# A nanobody against the sulfur carrier subunit of molybdopterin synthase

The target is the sulfur carrier subunit of molybdopterin synthase from Actinomycetes, a small protein that supplies sulfur for molybdenum cofactor synthesis. The site is a largely helical surface bordered by loops and a short stretch of strand.

Target sequence: MTTTDERTTGRAGEATTTVHVRAFAAARAALGWSERDLPTGSGVSVGDLLAGVLADAPDAVDVVARCSVLVDGVRADRSAPVPLGAVVDLLPPFAGG

Starting nanobody: QVQLQESGGGLVQPGGSLRLSCAASGFTILAAEMNWVRQAPGEGREWVSSIRPFSDTTYYADSVKGRFTIARDNVKNTLYLLMDSLKSDDTAVYYCARVYNSLNDKERNYESWGQGTQVTVSS

Modelled complex:
């Protein structure tokens, strides 16, 4: 038996939405791109989005896992939702001294 | 190649506790939705618990809420199920399962399964 979330997502997921992701510094280097439009479904969290980004770039997991994430310019934790049409920034930590 | 190996099952009395482990290789469990699923004798598989990628957001079946805890150790790349207050109805083979979710719909991969570990609760 599937979970309620899977059943609900299946029905709501017919419409394609996009999120614009920008990668900076070490994240850009690890992912191999500076920005992309990624299709996402409704109800996507920051963590779900990061998993989707890493599907094509598994070697970037450690760098991306350490990133601060901004959703429309506001810092968001991994459980936070990503609204339809949002701009998401991946900001790796500074190298400290 | 993705591999999942469950362990930690055994025979336990009602009210007892167990910790199941699922060692993962070939992928990083932090980056995947991970699940526990169980199958009792003569029955279909029943979803038990999930943990979402990159977060501590967890879900539980009503039958196990308050008794079971899903967790992961990202250093060991290992998923856990901490089971307390076990009942005879919890007797089953327990599987860990990965839901691989690509943003590219043609690469979507909904599950990979381990071989399971037997939990038996009997008085």
């Amino acid at each position: 038996m599937t979970t309620t979330d899977e059943r609900t997502t299946g029905r709501a997921g017919e419409a394609t939405t996009t999120v614009h992701v920008r990668a900076f510094a070490a994240a850009r280097a690890a992912l191999g791109w500076s920005e992309r439009d990624l299709p996402t479904g409704s109800g996507v969290s920051v963590g779900d989005l990061l998993a989707g980004v890493l599907a094509d770039a598994p070697d970037a997991v450690d760098v991306v896992a350490r990133c601060s994430v901004l959703v429309d310019g506001v810092r968001a934790d991994r459980s936070a939702p990503v609204p339809l049409g949002a701009v998401v920034d991946l900001l790796p930590p500074f190298a400290g001294g | 190649q993705v591999q999942l190996q469950e362990s930690g099952g055994g025979l336990v009395q009602p009210g007892g506790s167990l910790r199941l482990s699922c060692a993962a290789s070939g992928f990083t469990i932090l980056a995947a939705e991970m699940n526990w699923v169980r199958q009792a004798p003569g029955e279909g598989r029943e979803w038990v618990s999930s943990i979402r990628p990159f977060s501590d957001t967890t879900y539980y079946a009503d039958s196990v809420k308050g008794r079971f805890t899903i967790a992961r150790d990202n250093v060991k790349n290992t998923l856990y199920l901490l089971m307390d207050s076990l009942k005879s109805d919890d007797t089953a083979v327990y599987y860990c399962a990965r839901v691989y979710n690509s943003l590219n719909d043609k690469e979507r991969n909904y599950e990979s399964w381990g071989q399971g570990t037997q939990v038996t609760v009997s008085s």

All structures and outcomes here are computed predictions, and no binding has been measured. Residues are numbered sequentially along each chain, not by an antibody scheme. Each candidate carries one substitution and is compared with the template, the best design so far.

## The helical face and the loops around it

Carrying Phe54Leu, the binder is predicted to bind less well than the template. In CDR2, Phe54 rests against target Gly47, Leu50, Ala51, Leu54, Ala65 and Arg78, whereas the leucine variant cannot be placed reliably. Leucine is also hydrophobic, but probably covers too little of this mostly nonpolar patch.

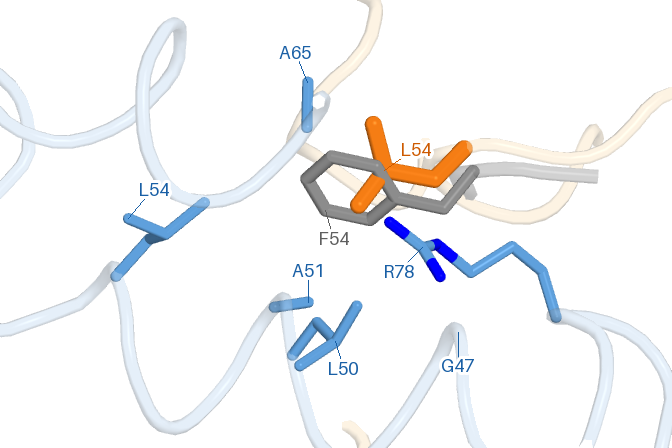
Phe54Leu, with the old side chain in gray, the new in orange, and target Gly47, Leu50, Ala51, Leu54, Ala65 and Arg78 in blue. The close-ups each come from a single predicted structure, whose polar contacts are dashed; the description keeps to bonds found in a majority of the models.

For Ser102Glu, the predicted call is worse. Ser102 in CDR3 makes no lasting contact, and with glutamate the binding geometry becomes uncertain. No lost serine contact explains this, although an added negative charge may be unwelcome at a site containing target Asp48.

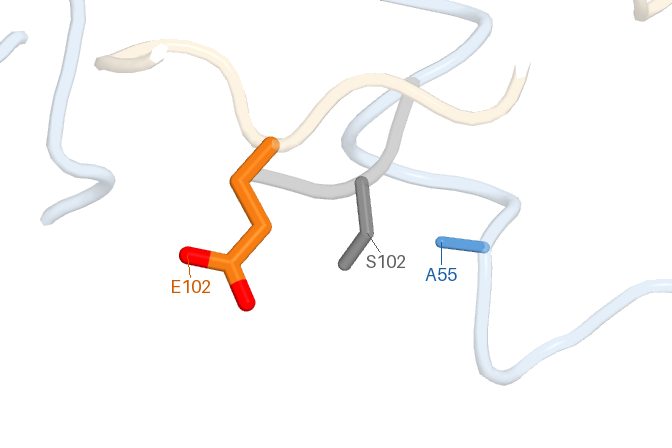
Ser102Glu, shown with target Ala55.

In the model, Thr28Pro renders the binder less sticky toward the target. Thr28 in CDR1 lies against target Val61, while the proline variant has no dependable placement. Proline restricts the backbone and may distort the loop.

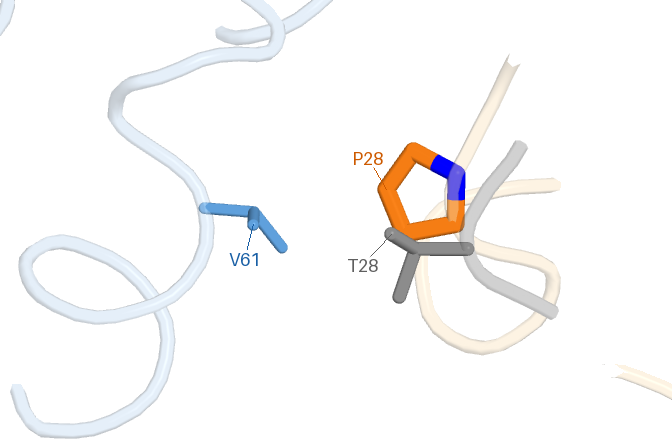
Thr28Pro, shown with target Val61.

The binder with Pro53Leu is a weaker predicted hit than the template. Pro53 in CDR2 fits against target Gly47 and Ala51, and leucine leaves the docking in doubt. Such small target residues allow a close approach, which plausibly suits a compact ring better than a longer side chain.

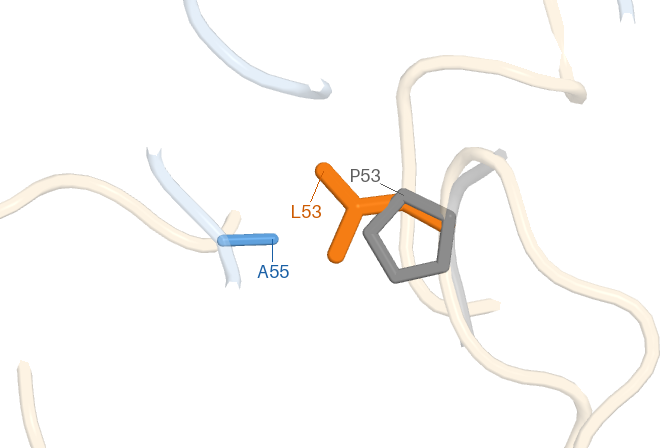
Pro53Leu and target Ala55, with the old binder superimposed on the new pose.

Carrying Phe54Ser, the binder is impaired in predicted binding. The ring's contacts with the helical face give way to an uncertain arrangement. A small hydroxyl side chain presumably cannot replace so much nonpolar surface.

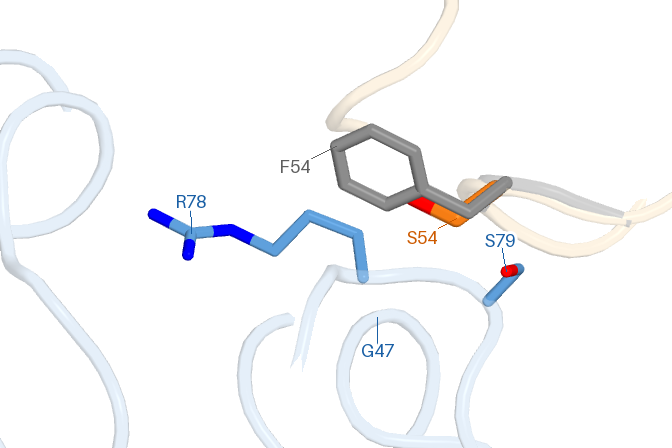
Phe54Ser and target Gly47, Arg78 and Ser79, with the old binder superimposed on the new pose.

For Phe54Ile, the computed verdict is worse. Once more, no trustworthy pose replaces the one in which the ring meets target Leu50, Leu54 and their neighbors. Together with leucine and serine, this suggests that the patch needs the size or flatness of the ring as well as its hydrophobicity. The starting design remains the template.

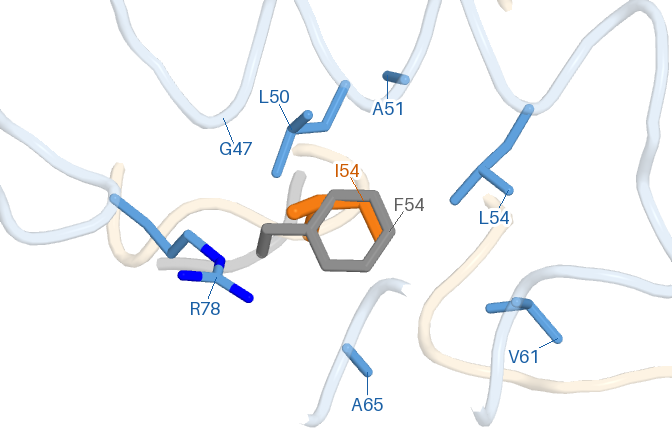
Phe54Ile, shown with target Gly47, Leu50, Ala51, Leu54, Val61, Ala65 and Arg78.

## Around target Asp48 and Asp62

Asp105Lys makes the modelled binder stickier toward the target. Asp105 in CDR3 has no stable contact, whereas lysine grazes target Ser42, Gly43, Val44 and Asp48. Binder Leu103 also gains a main-chain hydrogen bond to the backbone of target Gly41 and packing against target Leu49. Removing a negative charge near Asp48 may let the loop settle closer. This candidate becomes the template.

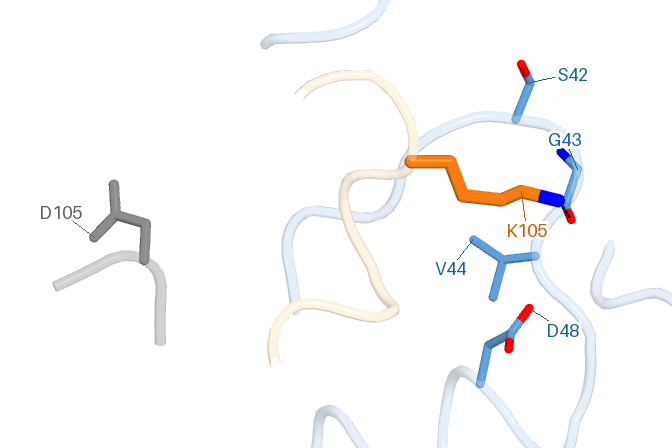
Asp105Lys and target Ser42, Gly43, Val44 and Asp48, with the old binder superimposed on the new pose.

The binder with Thr28Arg is a stronger predicted hit than the template. Arginine keeps threonine's contact with target Val61 and adds a salt bridge to target Asp62. Its hydrocarbon stem can lie against a nonpolar residue while its charged tip reaches the adjacent acid, which likely explains the gain. The substitution is carried forward.

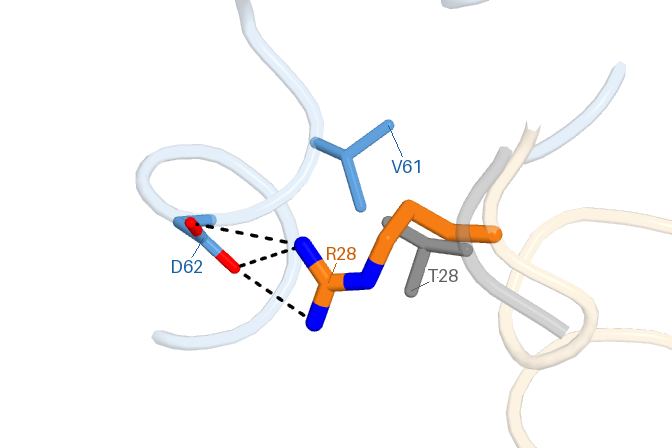
Thr28Arg, shown with target Val61 and Asp62.

Carrying Ser102Val, the binder is improved in predicted binding. Where serine has no consistent partner, valine packs against target Asp48, and the binder shifts on the target. A small branched side chain may fill space beside the acid without the repulsion expected of glutamate, though the shift could also contribute. Val102 joins Arg28 and Lys105 in the template.

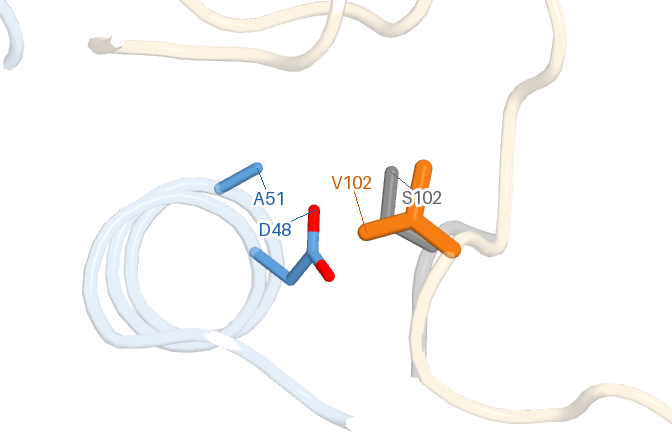
Ser102Val, shown with target Asp48 and Ala51.

For Lys105Pro, the predicted call is no real difference. Lysine now only brushes target Ser42, and proline brushes Gly41 and Ser42 in a shifted pose. Since an uncharged residue serves about as well, the earlier gain here probably owes more to losing aspartate than to acquiring a positive charge. The template keeps Lys105.

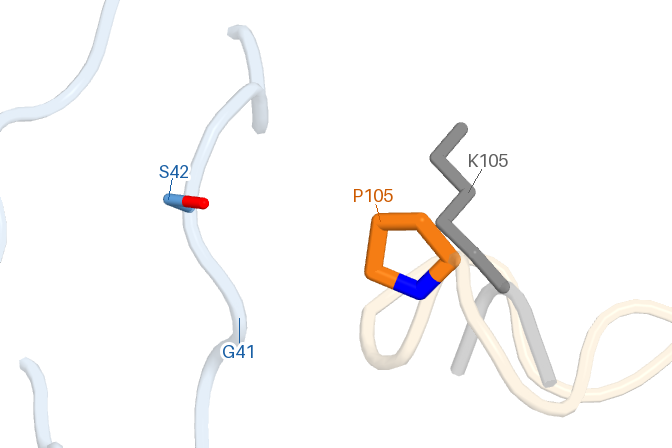
Lys105Pro, shown with target Gly41 and Ser42.

## Across the three binding loops

In the model, Tyr100Lys leaves the binder about as sticky as before. Tyr100 in CDR3 skims target Ala55, and lysine finds no regular partner. Elsewhere, binder Pro53 gains contact with target Asp48, and binder Lys106 forms a salt bridge with target Glu14. These additions bring no clear net benefit, and the template stands.

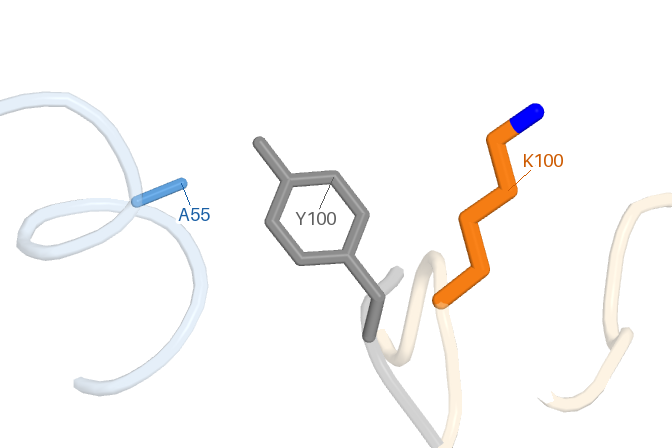
Tyr100Lys, shown with target Ala55.

The binder with Ala32Ser is predicted to be a hit comparable to the template. Neither residue at this CDR1 position holds a target contact, so the added hydroxyl apparently has little to act on. Ala32 stays.

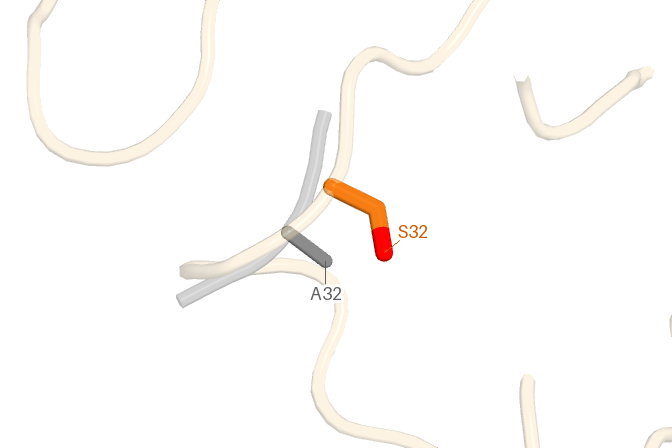
Ala32Ser, with no target residue near enough to be drawn.

Carrying Arg52Asn, the binder is essentially unchanged in predicted binding. Arg52 in CDR2 forms a salt bridge with target Asp48, while asparagine makes only glancing contact with Ser45 and Asp48. Binder Leu103 loses its packing against that acid, and binder Glu33 brings a like charge close to it. However, binder Lys105 now pairs with Asp48, which may offset these costs. Arg52 is retained.

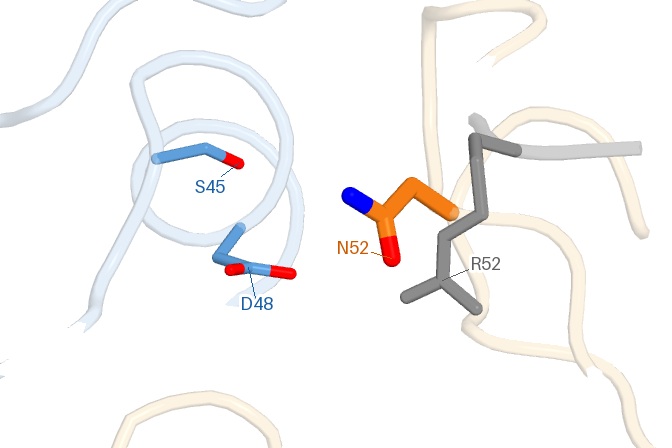
Arg52Asn, shown with target Ser45 and Asp48.

For Asn104Arg, the computed verdict is about the same. Neither side chain at this CDR3 position engages the target persistently, which suggests that extra positive charge does little without a partner. The template is unchanged.

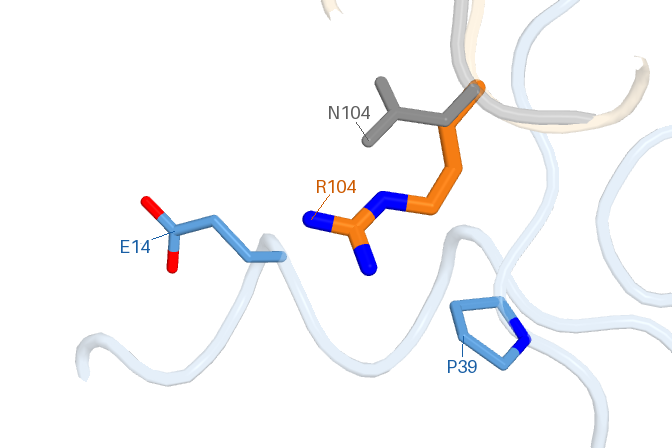
Asn104Arg, shown with target Glu14 and Pro39.

Val102Pro renders the modelled binder less sticky. Proline keeps valine's contact with target Asp48 and adds Ala51, so the contacts do not explain the loss. Its constrained backbone may suit CDR3 poorly at this point. Val102 stays.

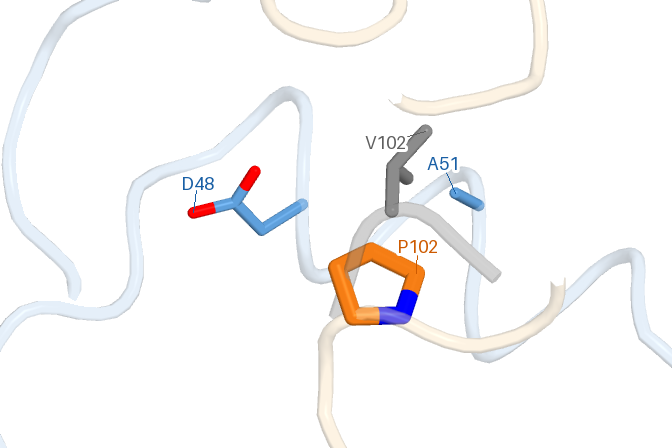
Val102Pro, shown with target Asp48 and Ala51.

The binder with Arg28Thr is a weaker predicted hit than the template. Restoring threonine preserves the packing against target Val61 but removes the salt bridge to Asp62. This reversal supports the inference that the charge pair gives arginine its advantage, and Arg28 is kept.

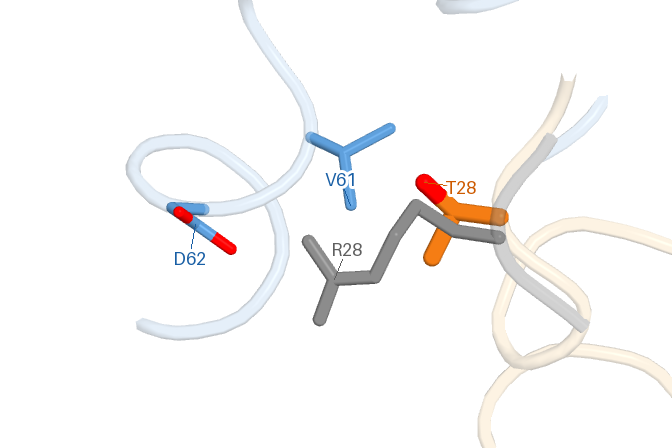
Arg28Thr, shown with target Val61 and Asp62.

Carrying Thr57His, the binder is expected to bind less well than the template. Thr57 in CDR2 scarcely reaches target Ser79, whereas histidine lies against it. The closer contact does not account for the result, although the larger ring may be awkward to accommodate. The substitution is not adopted.

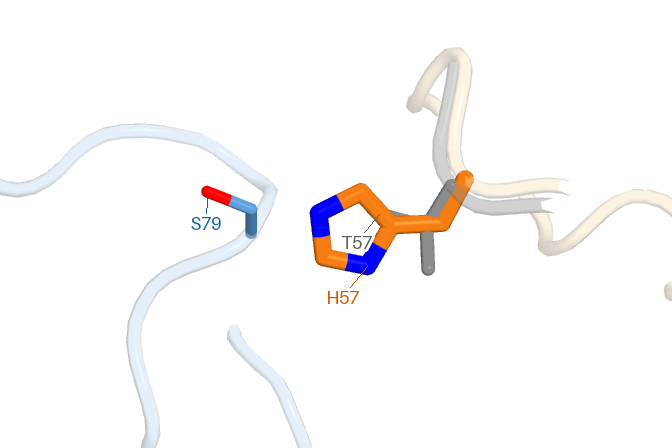
Thr57His, shown with target Ser79.

## The interface as a whole

The best design combines Thr28Arg, Ser102Val and Asp105Lys. It is predicted to be far better than the starting nanobody, and its interface is modelled with confidence.

Final sequence: QVQLQESGGGLVQPGGSLRLSCAASGFRILAAEMNWVRQAPGEGREWVSSIRPFSDTTYYADSVKGRFTIARDNVKNTLYLLMDSLKSDDTAVYYCARVYNVLNKKERNYESWGQGTQVTVSS

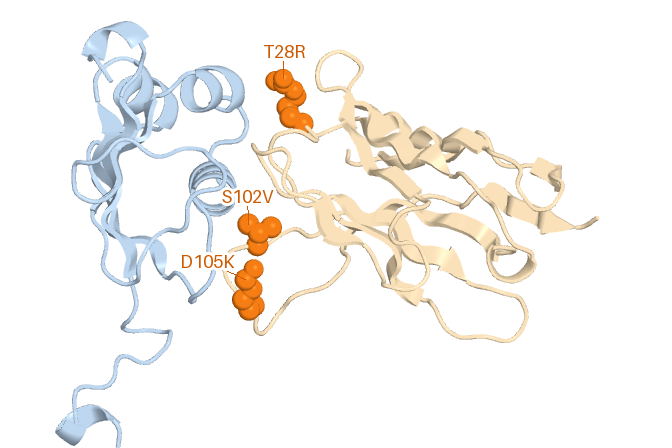
The final complex, with the target in pale blue, the binder in pale orange and the side chains that differ from the start as orange spheres.

The predictions favor a nonpolar center built on CDR2. Binder Phe54 lays an aromatic ring against target Gly47, Leu50, Leu54, Ala65 and Arg78. Beside it, compact Pro53 meets target Gly47 and Ala51, and Ser55 meets target Arg78.

In CDR3, they favor a small, branched, nonpolar residue at position 102, against target Asp48. Binder Leu103 contacts target Val44, Asp48, Leu49 and Gly52 and hydrogen bonds to the Gly41 backbone, although, like Ser55, it is untested by substitution.

Positive charge is favored where it reaches a target acid, most clearly with binder Arg28 spanning target Val61 and Asp62. Target Asp48 pairs with binder Arg52, but Lys105 appears able to take over.

The models argue against replacing the Phe54 ring with an aliphatic or small polar side chain, against acids at binder positions 102 and 105, against proline at 28 and 102, and against the bulkier leucine at 53 and histidine at 57.